The target is a DUF3168 domain-containing protein from Bacillales, and the sequence used here may be just one domain of it. The site is a face of beta strands together with the loops around it.

Target sequence: MSLVFGALQKAILDRLRSDVAVTSLLNQEKNTKGIYDYVTESTVYPYIVIGEPRVDAFSVKTEDVKDYSVTLHIWSNYKGNSEVYKILSAIYESLKYKLKISGYTTVKTSCNDTRVFTDIDGIHRHGVFTLKISLQKEK

The starting design is a helical minibinder of 63 residues: MDPVSLRYRRLLRRLAERAPRMSADEFEEALDRIHRGYRRHRREYDAFMARTFGPDAVERRRQ

The predicted pose of the binder on its target:
Amino acid sequence: MSLVFGALQKAILDRLRSDVAVTSLLNQEKNTKGIYDYVTESTVYPYIVIGEPRVDAFSVKTEDVKDYSVTLHIWSNYKGNSEVYKILSAIYESLKYKLKISGYTTVKTSCNDTRVFTDIDGIHRHGVFTLKISLQKEK
Amino acid sequence: MDPVSLRYRRLLRRLAERAPRMSADEFEEALDRIHRGYRRHRREYDAFMARTFGPDAVERRRQ
């Protein structure tokens, strides 16, 4: 198991759960504040699910710097795009500043790839936010 | 399980819960809508994931 994946996921969860501009747009479940690393059929809209981190297969760095990516999924039951756009914007504003990840120095953060889909039912919305982050392991 | 597959299973389960109260025609139409929606969303999502993270990102969503 990669310790960096756990630390990265935790850093994202902590940042988003501590940001009122984000959590105020989500369901008001006290423990999760609308942000999950897994969901059930009873999970209340709107919410964010954090996907598993990935390592870039062809990251070429010379200073123990590796590129990672994380996909965030936003689920909205508002009929239309406005709720999911507001949530995506809030996520961007929260994550555009470097994360602090224990044992690593954040070299670069990129938040450029987002997309909104209409869900299977033709009514709900599925937002996707990609975070790309370069981390250098500390001694 | 990837998020599109989870949504698909949820919709199918909710349809199954409603099925005893539906006519055969109503059930068939509802099921067709779910299948068409799944195929559309699956296609669009997989294309985005492939463009963003490469083709292996799509293949790894399968169990």

The target's strands display H73, W75, F117, H126 and V128 alongside the charged D113 and R115. Its loops add E41, Y45 and a stretch where the hydrophobic I120 sits between the acidic D119 and D121. The binder meets this surface mainly through its first two helices. All structures here are computed, as is every verdict on whether a mutation helps, hurts or leaves binding alone; nothing was measured. Each mutant is made from, and compared with, the best design so far, called the working design.

The first mutant is R40E, in helix 2, and predicted affinity falls sharply. The binder's arginine hydrogen bonds to the backbone of target T118 and D119, whereas the glutamate version cannot be placed reliably on the target. Glutamate cannot donate those bonds, and its charge probably sits badly beside an acidic loop.

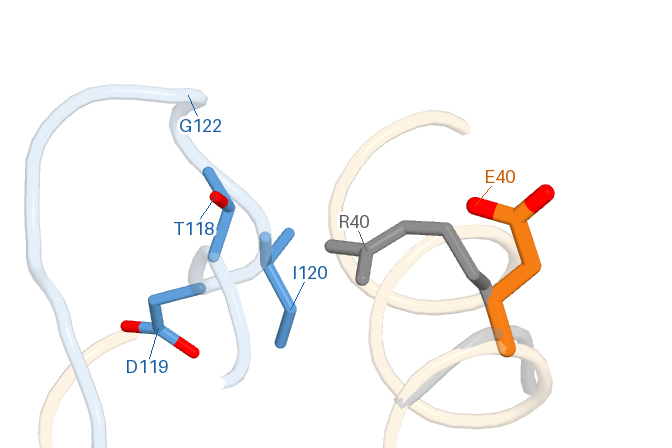
R40E, with the old side chain in gray, the new one in orange, and target T118, D119, I120 and G122 in blue. Throughout, dashed lines are the polar contacts of just the one model drawn; the text counts only contacts that most of the models share.

P3Y/I34L leaves predicted affinity about the same and is not kept. In helix 1, proline rests against target H73, W75 and H126, while tyrosine meets V49 and H73. Position 34, in helix 2, only grazes target I120 either way. Binder R7 and Y8 pick up contacts with the target's I120 loop, to no net benefit.

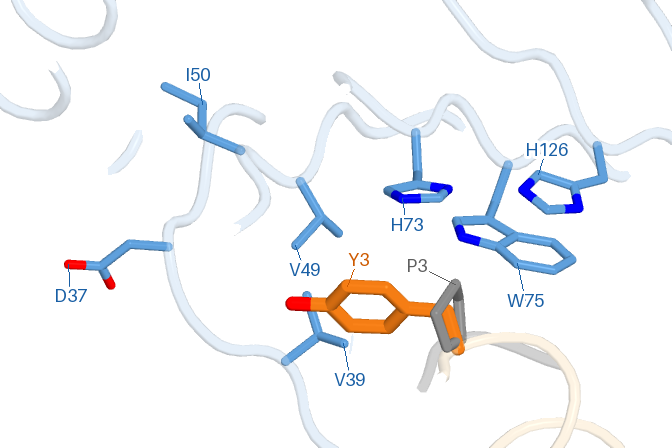
P3Y among target residues including V49, H73, W75 and H126.

With F48M, the modelled interaction gets weaker. This helix 2 phenylalanine lies across target D113, R115, F117 and V128, and methionine keeps only F117 and V128. A flat ring likely covers the strands better than a flexible chain, and new loop contacts from binder R7 do not make up the difference.

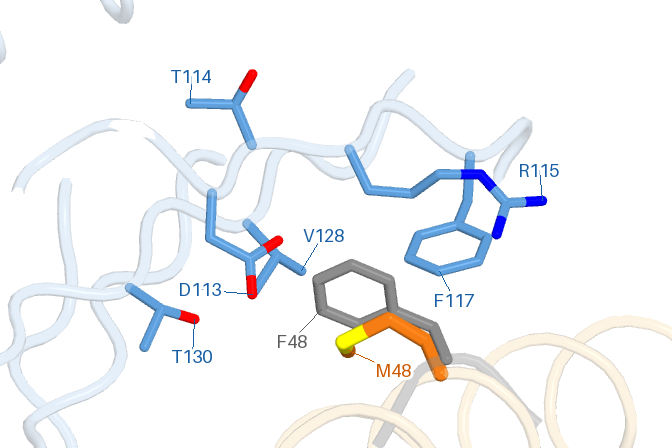
F48M beside target D113, R115, F117 and V128.

R10M, in helix 1, scores about level with the working design, which stays as it is. Methionine still leans on target E41 but gives up arginine's hydrogen bond to target Y45. Elsewhere, binder F53 reaches target K132, and binder E17 comes near the similarly charged target E41.

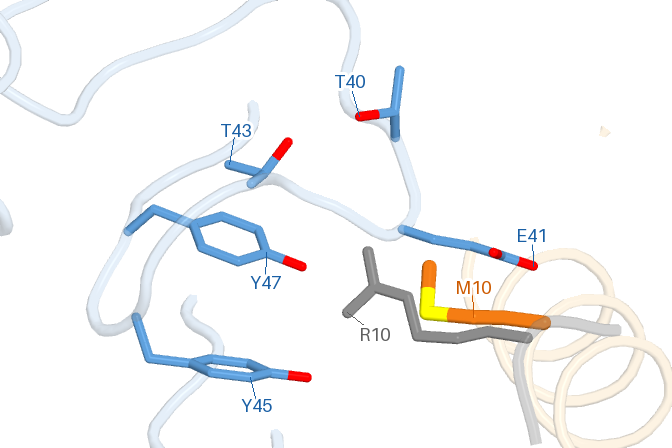
R10M with target T40, E41, T43, Y45 and Y47.

Predicted affinity is lower for R40S. As with glutamate, no dependable binding position emerges, though the penalty is smaller. Since serine is neutral, repulsion cannot be the whole story: arginine's long reach to the backbone of target T118 and D119 seems to matter in itself.

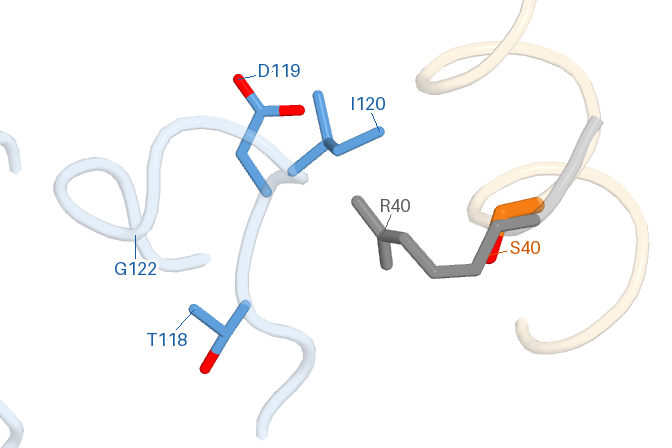
R40S next to target T118, D119 and I120.

With M49Q, predicted affinity rises, and this mutant becomes the working design. The helix 2 methionine just brushes target T71, and glutamine just brushes target V128. A polar side chain may suit this marginal position, but such light contacts do not explain the gain.

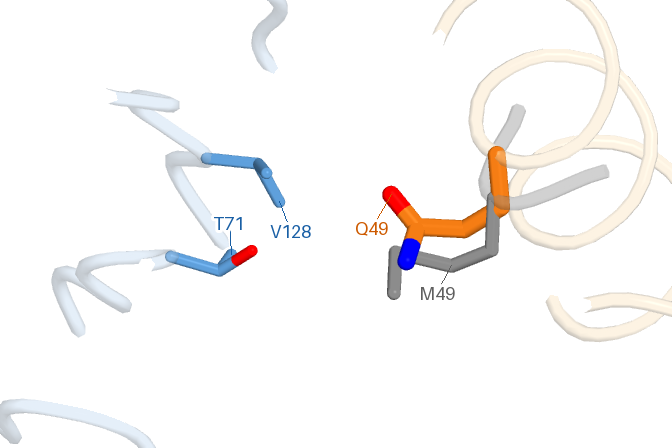
M49Q near target T71 and V128.

E44Q is predicted to destabilize the complex greatly. Both side chains sit against target F117 from helix 2, so the contacts offer no explanation. One possibility is that the negative charge helps offset nearby positive ones, such as target R115.

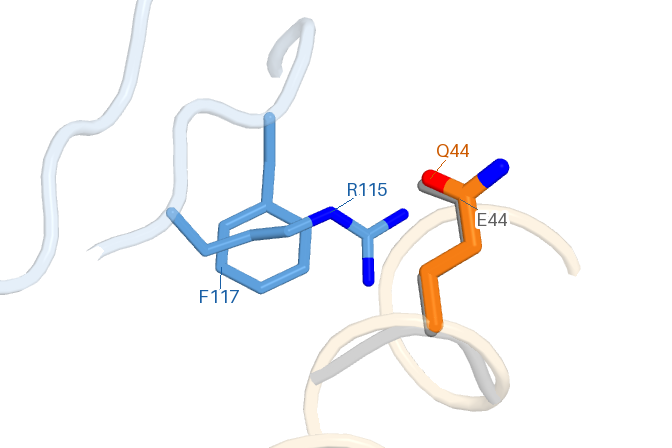
E44Q alongside target R115 and F117.

R7Q scores far below the working design. From helix 1, arginine hydrogen bonds to target Y45, lies against W75 and D119, and forms a salt bridge with D119. With glutamine, the binder's placement becomes uncertain, which suggests that a shorter, uncharged side chain cannot do the same combined job.

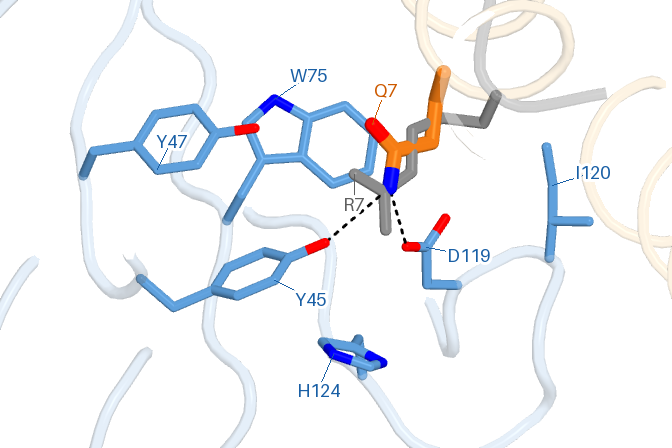
R7Q surrounded by target Y45, W75, D119 and I120.

For F48W, predicted affinity is much lower. Tryptophan hydrogen bonds to target D113 and still touches R115, F117 and V128, but loses phenylalanine's packing on D113 and T114. Binder R7 gains a salt bridge, while binder L11, Y45 and T52 lose contact with target D121, V128 and T130, respectively. The larger ring may be disturbing the fit around it.

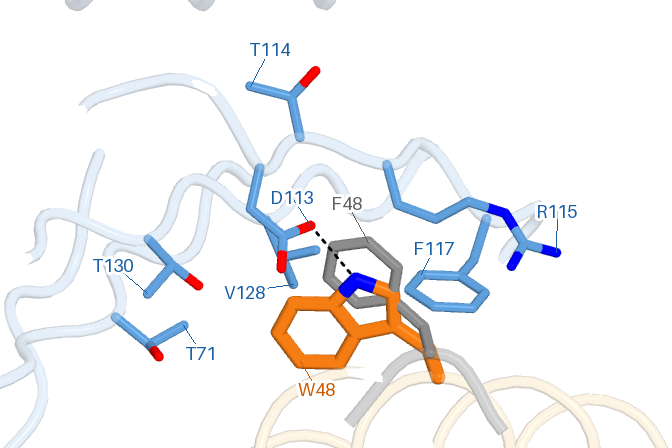
F48W over target D113, T114, R115, F117 and V128.

L6V is predicted to stabilize the complex, and it joins M49Q in the working design. Neither side chain makes a lasting contact with the target, so any benefit is presumably indirect, perhaps through how helix 1 sits.

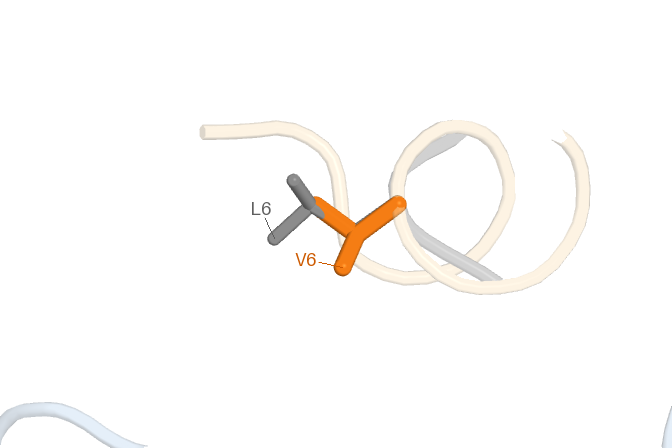
L6V, with no target residue close enough to draw.

The modelled interaction gets much weaker with L11Q. The helix 1 leucine nestles against target I120 and D121, and the mutant has no trustworthy bound arrangement. A polar amide is probably a poor partner for the hydrocarbon side chain of I120.

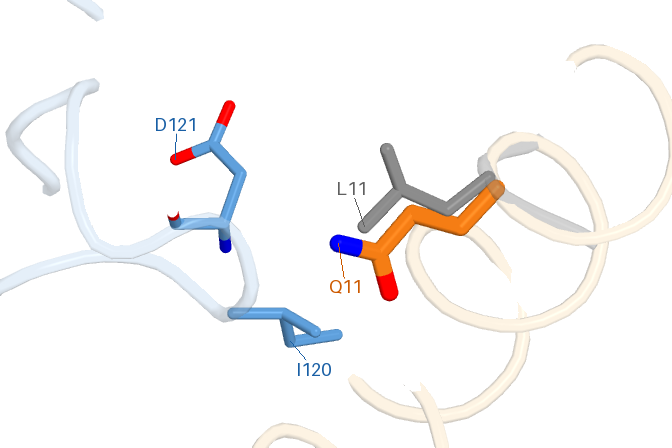
L11Q near target I120 and D121, with the mutant laid onto the earlier design's pose.

R10M returns, now on top of M49Q and L6V, and predicted affinity falls steeply. Arginine and methionine both touch target E41, and binder R7 gains a salt bridge to target D121, so the contacts do not account for the drop. A mutation that looks harmless in one background can be costly in another.

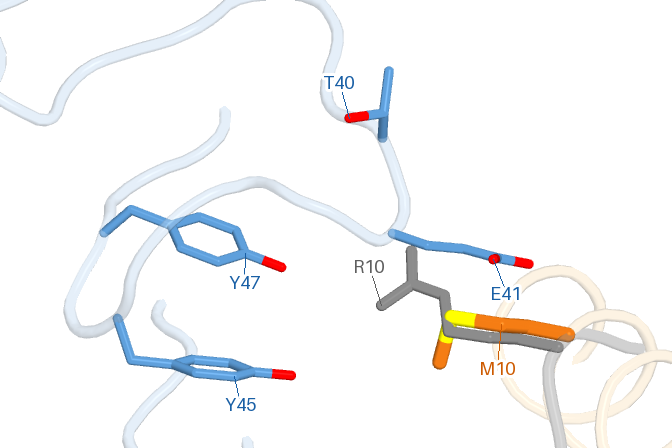
R10M facing target T40, E41, Y45 and Y47.

P3A/T52V scores above the working design, and both mutations are carried forward. Alanine keeps proline's contact with target H73 but lets go of H126. In helix 2, valine does what threonine did, packing against target D113 and T130 and making a backbone hydrogen bond to K132. Replacing a hydroxyl with a methyl may improve that packing, but neither mutation is tested alone, so neither can take the credit.

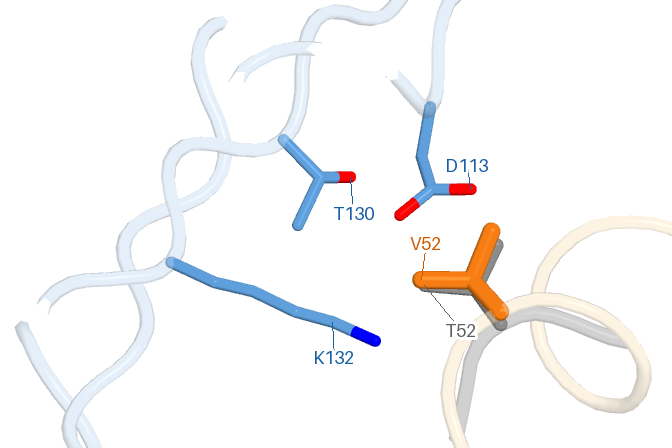
T52V against target D113, T130 and K132.

Predicted affinity falls with Y45W/R60E. Tryptophan in helix 2 touches the same target residues as the binder's tyrosine: H73, F117, H126 and V128. In helix 3, glutamate removes a positive charge from beside target R54 but finds no steady partner. Binder A3 loses target H73 and binder F48 loses target D113, hinting at a shifted fit that could stem from either mutation.

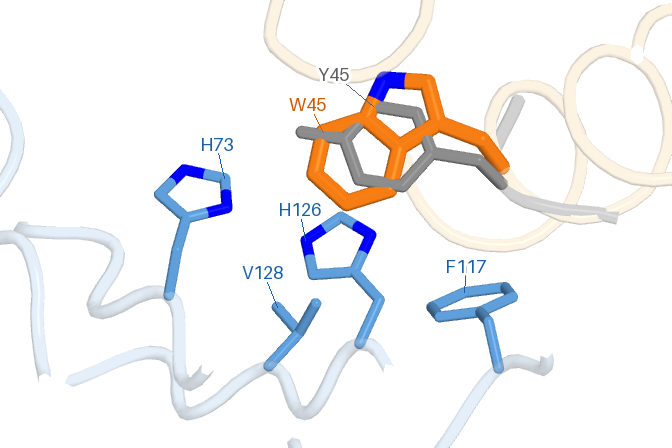
Binder Y45W amid target H73, F117, H126 and V128.

G37W makes the modelled interaction far weaker. The helix 2 glycine lies just within reach of target I120. In the mutant, the binder sits differently and tryptophan has no consistent target contact. The original arrangement probably lacks room for so large a ring.

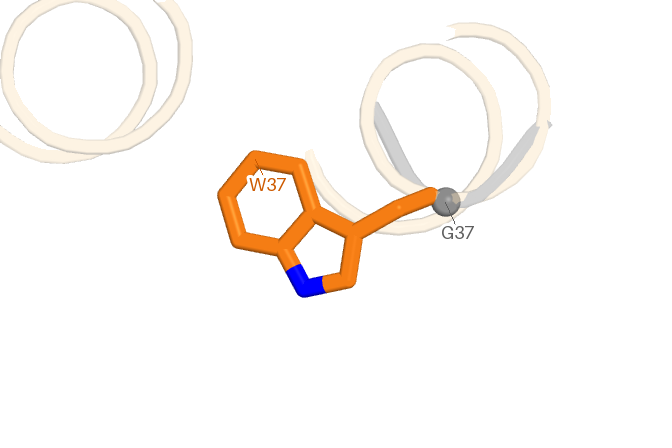
G37W, with the old binder laid onto the new pose and no target residue near enough to draw.

For R10N/F53Q, predicted affinity is far lower. Asparagine touches target T40 as well as E41, while binder R14 trades its salt bridge with E41 for a hydrogen bond to that residue's backbone. In helix 2, phenylalanine covers target R54, S69 and T130; glutamine keeps R54 and hydrogen bonds to S69 but leaves T130. Binder F48 also loses target D113. The missing charge, the missing ring or both could be responsible.

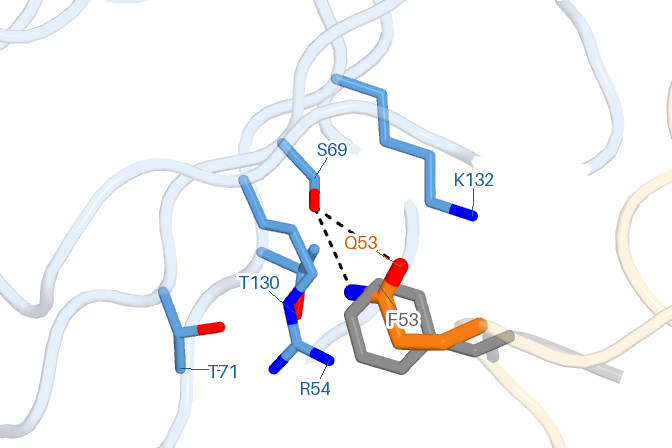
F53Q by target R54, S69, T130 and K132.

R7Q/R60H is predicted to destabilize the complex severely. Here glutamine hydrogen bonds to target Y45 and D119 and touches W75 and I120, but the salt bridge to D119 is gone, as is the one from binder R14 to target E41. Histidine, replacing the arginine near target R54, makes no persistent contact. Since R7Q also fares badly alone, it is the likelier cause.

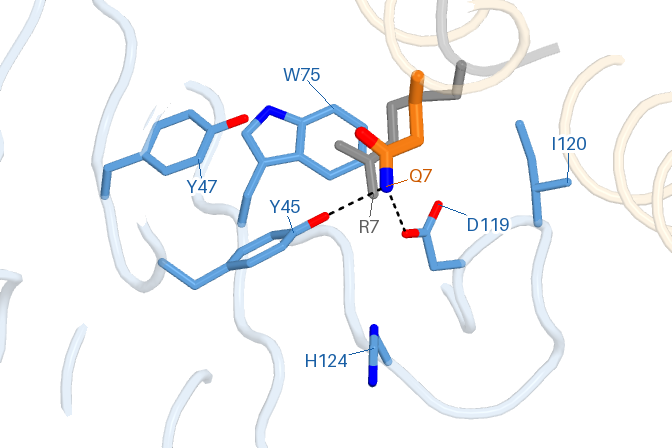
R7Q with target Y45, W75, D119, I120 and H124.

V4F/F48W scores far below the working design. In helix 1, valine only skims target I120, whereas phenylalanine reaches target H126. Tryptophan at binder position 48 keeps most of the old ring's partners but loses target V128. Binder A3 and R7 gain contacts, yet binder R14 loses its salt bridge to target E41 and binder H41 parts from target I120. The earlier F48W result points to tryptophan, though V4F may contribute.

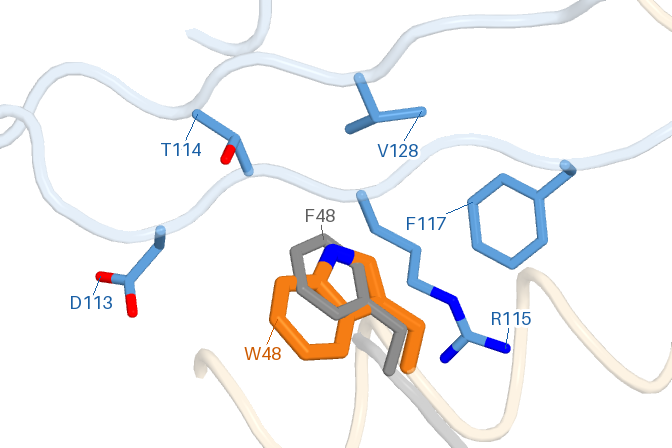
F48W set against target D113, T114, R115, F117 and V128.

The best design overall is P3A/L6V/M49Q/T52V. Its predicted affinity is far higher than the starting design's, and its interface is modelled with confidence.

Final sequence: MDAVSVRYRRLLRRLAERAPRMSADEFEEALDRIHRGYRRHRREYDAFQARVFGPDAVERRRQ

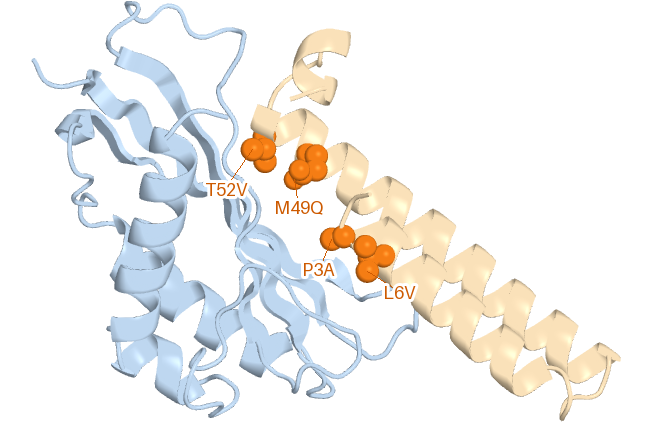
The whole final complex, with the target in pale blue, the binder in pale orange and the side chains that differ from the start as orange spheres.

Against the target's loops, the predictions favor positive charge paired with hydrophobic packing. Binder R7 bridges to target D119, binder R40 holds the backbone of target T118 and D119, and binder R10, R13 and R14 gather around target E41. Binder L11, Y38 and H41 enclose target I120. Over the strands, the binder's aromatic Y45, F48 and F53 carry the interface, with phenylalanine preferred to both methionine and tryptophan at position 48.

The predictions also favor keeping the binder's E44, along with valine at 6, glutamine at 49, and the pairing of alanine at 3 with valine at 52. They argue against removing the arginines at 7 and 40, or at 10 in the improved background, against making position 11 polar, and against putting a bulky side chain at 37. The predicted gains come from modest substitutions that leave the central arginines and aromatic rings in place.